The starting design is an antibody Fv that sits against helices of an HPt domain-containing protein from Peribacillus.

Target: MNLVNMEKYKNSLFGNIKNKLSNWLELDGGQTIPAKEIFRFLHSVKGTAGTLQLCGLTAITEQLLDGIDEDSERVWNRTELRNFLFELIEHTSKVIMHTLLSNDKQGHILAPQAFHEENEG

Starting design: VH: QVQLVQSGAEVKKPGASVKVSCKASGYDITESFINWVRQATGQGLEWMGGMNALFELIGYAQKFQGRVTMTTNTAISTAYMELSSLRSEDTAVYYCVRASSLFLGGPISRALDPWGQGTLVTVSS VL: QSVLTQPPSASGTPGQRVTISCSGSSSNIGGSGVSWYQQLPGTAPKLLIYSNNKRPSGVPDRFSGSKSGTSASLAIGGLQSEDEADYYCAALGEEDLFGTVFGGGTRLTVL

Structure prediction before any mutation:
């Protein structure tokens, strides 16, 4: 595959997110994940997204990290993990799709409004 | 305007299959989960399944496992739900609905909005 | 059977305040925000409340929601005849991947 380096790194990042989500979603009801592991993954995504100038993805990972203490000995149960994964999937889907469309068509710009729900008219 | 427009009403015999379409406008169906919910006449809402096409993630309610298939044609921003081996108790209005969320650092809520107009599927001998 | 329990009916007179309860467990309401849907006869459900107590644009502020522990409540103040509808609570469930669980619905009658 003969792609520019930026596109290769974006595809790798998106593939890594997909793989991690799939692994976490396959957990049985009794299995848990250390909060540390979740923090390290998000921190890695944030850093790579920042380097690739994926502002929407950087912002959502920053918000998710605010809820997680790296030094915590906390483990997440299945319900906590699945609720968190729903947010991650929902927000990253929008950002990733808008990123791919912008690169493909040029002139499409991912808007920060992608993170706002329609709360008030 | 974000809208979901569904295919028209269907009449089927027991044992047949039905495939309902749901076309999204005002957004791309790969941006959010799309869910299917049905409602038998005079009864409550019943979640059937949902999917995120970008990550290829699909969840089916256990009641419908083996009979339901959810697919998309992303080029035309359209989702499909196919229910096979139909029975009379499958007579219902079938809705597609977008699932959205607002991240607040607390418990996550699924906001089901907008709903399609519904597709009546009647299964009779 | 619905996973979330609602009273099957409720009633009030115009101007009253009516509440509709929704009871679940730690595996749904206890770990999830609650949403509420209004279904007028012959129509699709309409989002009324999300994230326990937030209203989307266009929903009057006489509709309010709350959550405590594994229970939630929808309140309708200043009851009007057009509020006569079925009301459903919903939350994320634990059993099915990304599954939504619904209450059985409450038929509200305005006397």
């Amino acid at each position: 595959m003969n792609l520019v380096n930026m596109e290769k790194y974006k595809n790798s990042l998106f593939g890594n997110i997909k793989n991690k989500l799939s692994n976490w979603l396959e957990l049985d009801g009794g299995q848990t994940i250390p909060a540390k592991e979740i923090f390290r993954f998000l921190h890695s995504v944030k850093g790579t997204a920042g380097t690739l100038q994926l502002c929407g993805l950087t912002a959502i990972t920053e918000q998710l990290l605010d809820g997680i203490d790296e030094d915590s000995e906390r483990v997440w149960n299945r319900t906590e993990l699945r609720n968190f994964l729903f947010e991650l999937i929902e927000h990253t889907s929008k950002v990733i799709m808008h990123t791919l469309l912008s690169n493909d068509k040029q002139g499409h710009i991912l808007a920060p409004q992608a993170f706002h729900e329609e709360n008030e008219g | 305007q974000v809208q979901l427009v569904q295919s028209g009403a269907e009449v089927k015999k027991p044992g047949a299959s039905v495939k309902v379409s749901c076309k999204a406008s005002g957004y791309d169906i790969t941006e959010s989960f799309i869910n299917w919910v049905r409602q038998a006449t005079g009864q409550g809402l019943e979640w059937m399944g949902g999917m995120n096409a970008l990550f290829e993630l699909i969840g089916y309610a256990q009641k419908f496992q083996g009979r339901v298939t959810m697919t998309t044609n992303t080029a035309i921003s359209t989702a499909y739900m196919e229910l096979s081996s139909l029975r009379s108790e499958d007579t219902a209005v079938y809705y597609c609905v977008r699932a959205s969320s607002l991240f607040l650092g607390g418990p996550i809520s699924r906001a089901l909005d907008p709903w399609g107009q519904g597709t009546l599927v009647t299964v009779s001998s | 059977q619905s996973v979330l329990t609602q009273p099957p009916s409720a009633s009030g007179t115009p101007g009253q305040r009516v509440t509709i309860s929704c009871s679940g467990s730690s595996s749904n309401i206890g770990g999830s925000g609650v949403s509420w849907y209004q279904q007028l006869p012959g129509t699709a459900p309409k989002l009324l409340i999300y994230s326990n107590n937030k209203r989307p644009s266009g929903v009057p502020d006489r509709f309010s929601g709350s959550k405590s522990g594994t229970s939630a409540s929808l309140a309708i103040g200043g009851l009007q005849s057009e509020d006569e509808a079925d009301y459903y609570c919903a939350a994320l469930g634990e059993e099915d991947l990304f599954g939504t669980v619904f209450g059985g619905g409450t038929r509200l009658t305005v006397l």

Numbering is sequential along each chain. Heavy-chain Phe55 rests among hydrophobic target residues, including Ile17, Leu21, Ile89 and Ile96, while heavy-chain Phe33 and light-chain Phe98 meet target Phe86 and Ile89. Heavy-chain Glu56 forms a salt bridge with target Lys18. All structures and effects on binding come from a model's predictions, not from measurement.

What do heavy-chain F103V and light-chain L97A do? By the model, the design is more likely to bind, and both substitutions stay. The smaller heavy-chain Val103 gives up target Gln63 and Leu64, but neighbouring Leu104 gains Gln63 and His91, perhaps using the freed space. Light-chain position 97 trades target Leu25 for Arg82.

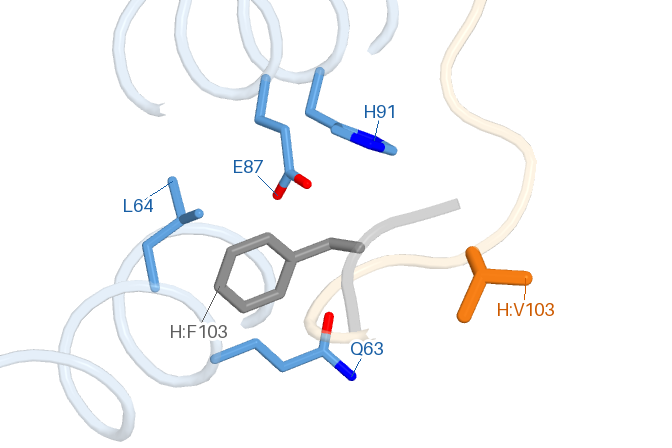
Heavy-chain F103V near target Gln63, Leu64, Glu87 and His91, with the old side chain gray, the new one orange and target residues blue. Each close-up shows one of several predicted models, with close polar atoms joined by dashes; some don't hold up in repeat predictions, and the text doesn't count them.

How do heavy-chain S100T and R110M fare with light-chain G93D? The model rates binding about as likely, so none is kept. Heavy-chain Thr100 gains a hydrogen bond to target Glu90, and Met110 still meets target Phe86. Light-chain position 93 loses its backbone bond to target Arg82, possibly cancelling the gain.

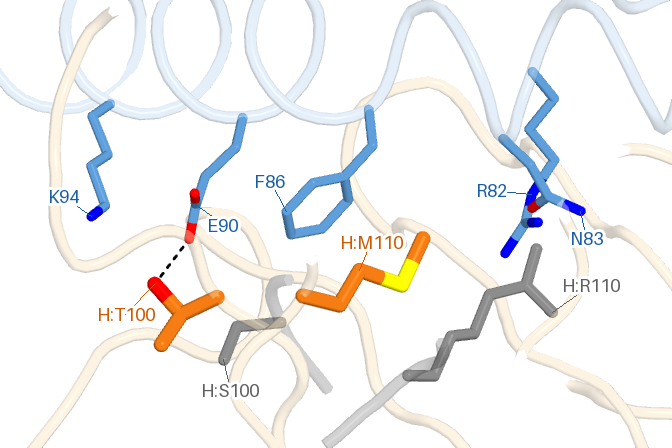
Heavy-chain S100T and R110M with target Arg82, Asn83, Phe86, Glu90 and Lys94.

What follows from heavy-chain N52H and S100R plus light-chain F98L? Binding becomes far more likely, by the model, and all three carry forward. Heavy-chain Arg100 forms a salt bridge with target Glu90, which serine only grazed, and His52 preserves the hydrogen bond to target Ser93. Light-chain position 98 moves from target Leu25 and Ile89 to Phe86. The charge pair is a plausible cause, though this trial cannot isolate it.

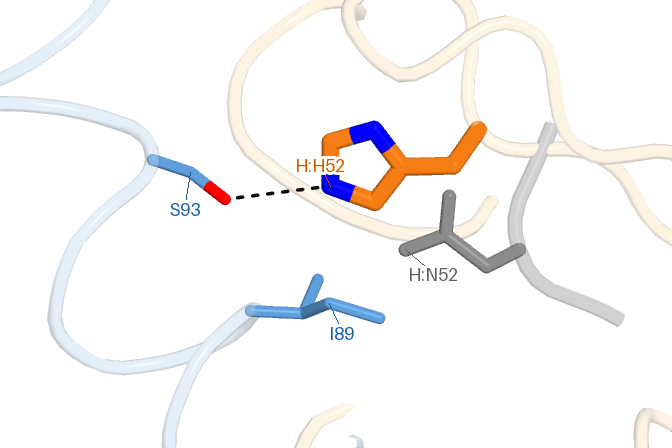
Heavy-chain N52H beside target Ile89 and Ser93.

What about heavy-chain S32T and A53I with light-chain A97I? The model finds this variant far less likely to bind than the best design so far, and it is dropped. Light-chain Ile97 adds contact with target Arg78, but the binder shifts and the salt bridge from heavy-chain Arg100 to target Glu90 breaks. The heavy-chain substitutions add no contacts, so their bulk may simply disturb the loops.

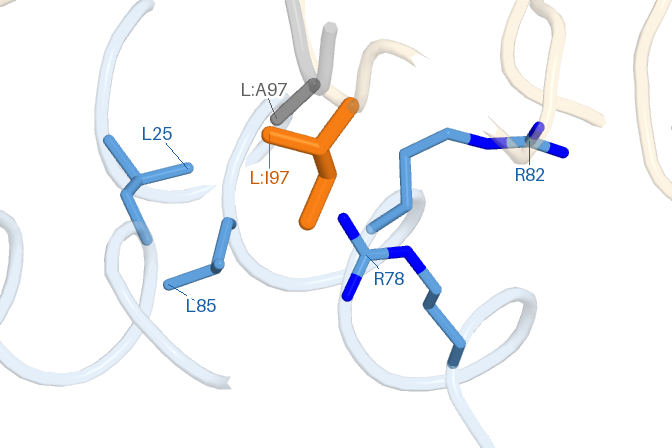
Light-chain A97I with target Leu25, Arg78, Arg82 and Leu85.

Where do heavy-chain F33Y and L54A lead? The pair is far less likely to bind, by the model, and is discarded. With no reliable placement for the binder, only the old contacts offer clues. Alanine may be too short to cover target Ser93 and Ile96 as leucine did, and tyrosine could bring a hydroxyl against nonpolar target Phe86 and Ile89.

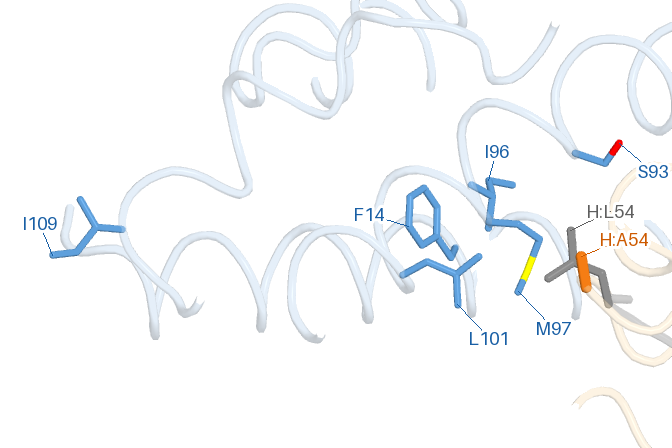
Heavy-chain L54A with target Phe14, Ser93, Ile96 and Met97.

And if heavy-chain F33Y comes with heavy-chain T30S and light-chain E94R? The model judges binding less likely, and these are set aside. Heavy-chain Tyr33 keeps target Phe86 and Ile89, and Ser30 meets target Met97. Light-chain Arg94 loses the backbone bond that glutamate made to target Arg78, perhaps through charge repulsion, and heavy-chain Arg100 ends up near the likewise positive target Lys94.

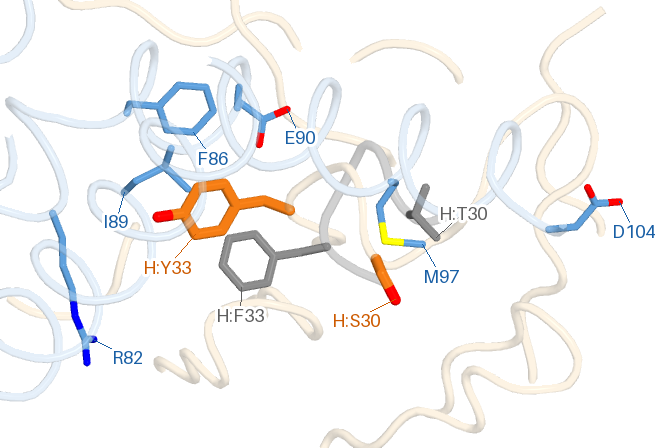
Heavy-chain F33Y and T30S with target Phe86, Ile89, Glu90 and Met97.

How does heavy-chain F33Y do alongside heavy-chain A99L and S101V? It is far less likely to bind, by the model, and nothing is retained. The complex is too uncertain to read. Heavy-chain positions 99 and 101 lay by target Glu90, where larger nonpolar groups may fit poorly, although the tyrosine could share the blame.

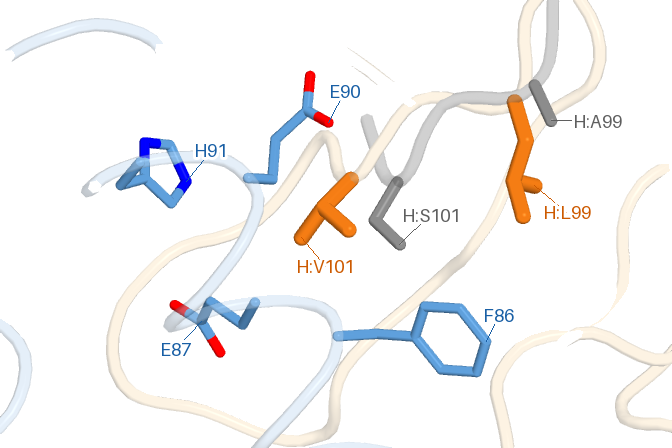
Heavy-chain S101V and A99L near target Phe86, Glu87, Glu90 and His91.

What comes of heavy-chain T30N and L104R with light-chain S32N? The model makes this combination more likely to bind, and it becomes the best design so far. Light-chain Asn32 hydrogen-bonds to target Arg82, which serine did not, and heavy-chain Asn30 sits more firmly against target Met97. These gains may outweigh heavy-chain position 104 losing target Gln63, Leu64 and His91.

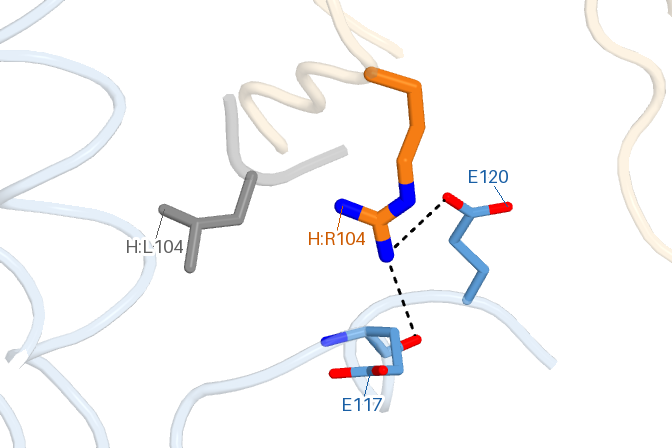
Heavy-chain L104R with target Glu117 and Glu120, the old binder laid onto the new pose.

What happens with heavy-chain S101K, I108S and D113S plus light-chain L92D? By the model, binding is more likely, and all four are adopted. Heavy-chain Lys101 hydrogen-bonds to target Asn83 and lies along Phe86, Glu87 and Glu90, an acidic stretch that plausibly suits a long, positive side chain. Heavy-chain Ser108 trades packing for a backbone bond to target Asn83, while Ser113 stays off the target. Light-chain Asp92 makes less contact than leucine did.

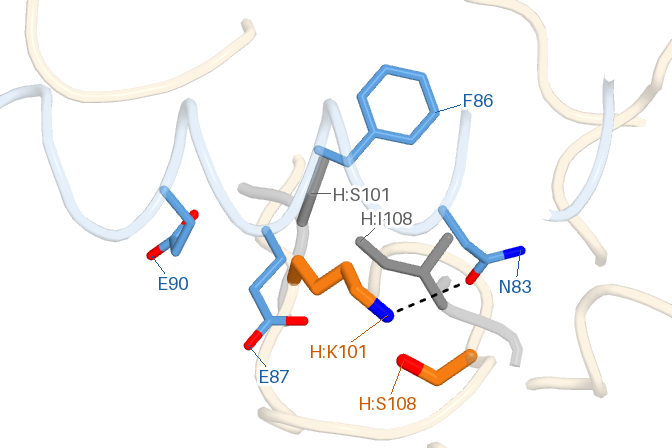
Heavy-chain S101K and I108S with target Asn83, Phe86, Glu87 and Glu90.

How do heavy-chain R100K and G105S combine with light-chain D96L and L98D? The result is far less likely to bind, by the model, and is dropped. No dependable complex emerges. Lysine may not reproduce arginine's bridge to target Glu90, and light-chain Asp98 would put a charge where leucine met target Leu25 and Phe86.

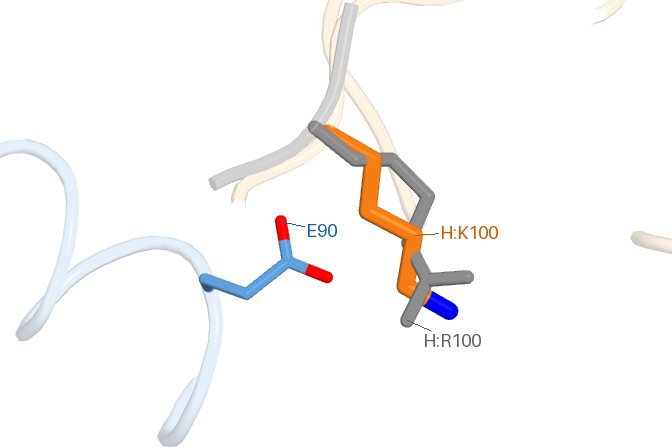
Heavy-chain R100K near target Glu90, the variant laid onto the earlier design's pose.

What is the effect of heavy-chain D28N, I29V, E56D and R104I? The model leaves the likelihood of binding about the same, and the best design so far stands. Heavy-chain Asn28 keeps target Met97, Asp56 still pairs with target Lys18, and Val29 remains off the interface. Heavy-chain position 104, which by now touches target Gln63 and His91, exchanges Gln63 for Glu87, suggesting some latitude there.

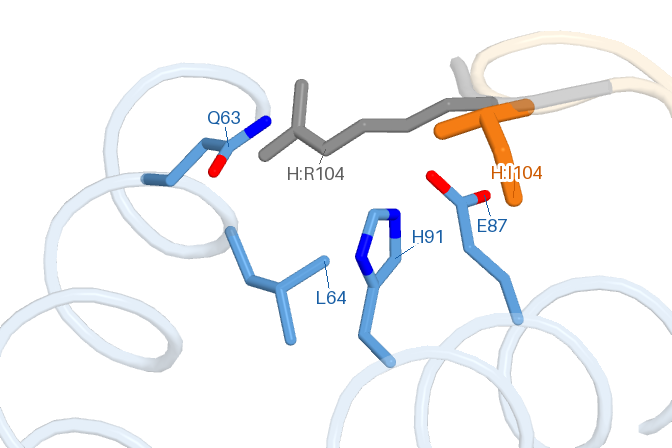
Heavy-chain R104I with target Gln63, Leu64, Glu87 and His91.

What do heavy-chain F55M and R104E yield with light-chain G31Y? The model considers this design far less likely to bind, so it is not kept. Heavy-chain Met55 loses target Ile17, Leu21 and Ile89, suggesting that the ring fills this patch better. Heavy-chain Glu104 only brushes the target, near acidic Glu87. A new hydrogen bond from light-chain Tyr31 to target Glu80 apparently cannot compensate.

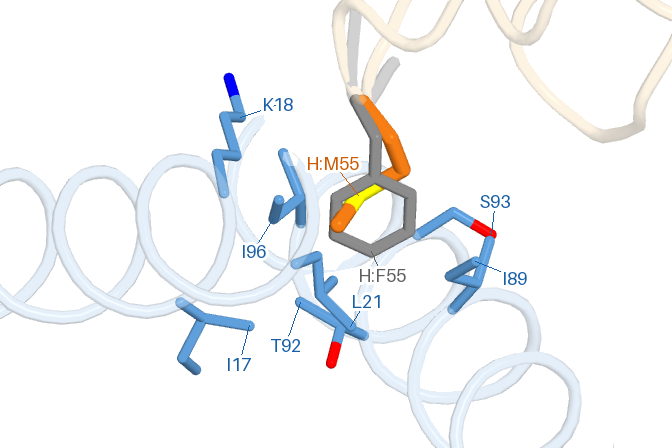
Heavy-chain F55M among target Ile17, Lys18, Leu21, Ile89 and Ile96.

How about heavy-chain E31G with light-chain L98S? Binding is far less likely, by the model, and both are discarded. Heavy-chain Gly31 gives up target Lys94, Met97 and the backbone bond to Ser93. Light-chain Ser98 leaves target Leu25 and Phe86, so the two shortened residues probably remove support in separate places.

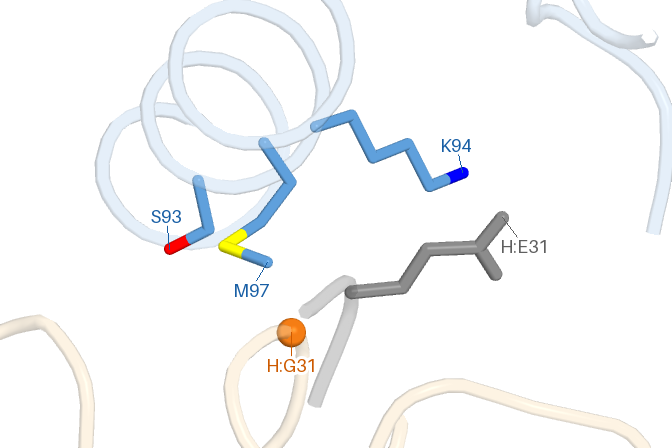
Heavy-chain E31G beside target Ser93, Lys94 and Met97.

What results from heavy-chain F33N, R100F and R104N? By the model, the variant is far less likely to bind, and it is set aside. Its position on the target is unresolved. Phenylalanine cannot form a salt bridge with target Glu90, and asparagine is probably a poor replacement for the ring against target Phe86 and Ile89.

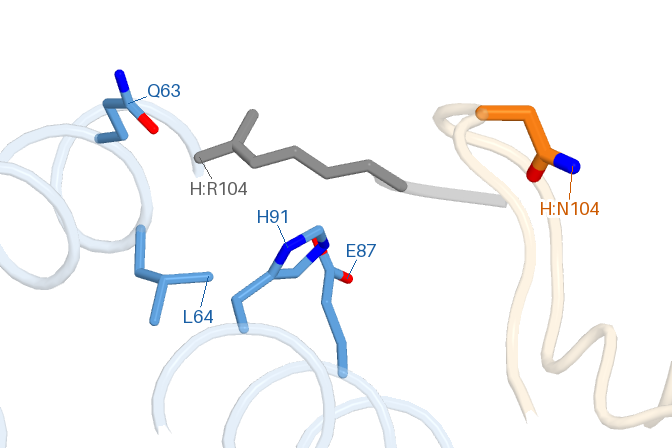
Heavy-chain R104N near target Gln63, Leu64, Glu87 and His91, the variant laid onto the earlier design's pose.

The best design overall comes from the ninth trial. The model is confident in its interface and finds it far more likely to bind than the start.

Final design: VH: QVQLVQSGAEVKKPGASVKVSCKASGYDINESFINWVRQATGQGLEWMGGMHALFELIGYAQKFQGRVTMTTNTAISTAYMELSSLRSEDTAVYYCVRARKLVRGGPSSRALSPWGQGTLVTVSS VL: QSVLTQPPSASGTPGQRVTISCSGSSSNIGGNGVSWYQQLPGTAPKLLIYSNNKRPSGVPDRFSGSKSGTSASLAIGGLQSEDEADYYCAADGEEDALGTVFGGGTRLTVL

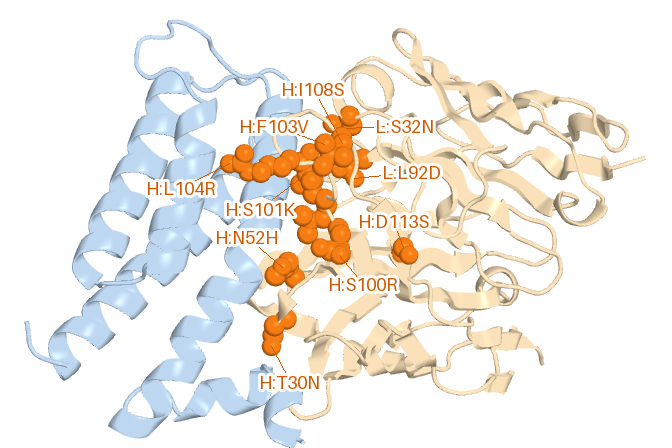
The final complex, with the target pale blue, the binder pale orange and side chains that differ from the start as orange spheres.

Since the substitutions came in groups, each preference is an inference. The predictions favor a hydrophobic core: heavy-chain Phe55 among target Ile17, Leu21, Ile89 and Ile96, heavy-chain Leu54 against target Ile96, heavy-chain Phe33 over target Phe86 and Ile89, and light-chain Leu98 against target Leu25 and Phe86.

Around that core, they favor complementary charges: heavy-chain Arg100 and Lys101 by target Glu90 and Glu87, an acid at heavy-chain position 56 for target Lys18, and light-chain Glu94 for target Arg78. Heavy-chain Glu31 and His52 hydrogen-bond to target Ser93, and light-chain Asn32 to target Asn83. The predictions argue against shrinking the core residues or making them polar, replacing heavy-chain Arg100 or Glu31, and bringing like charges together.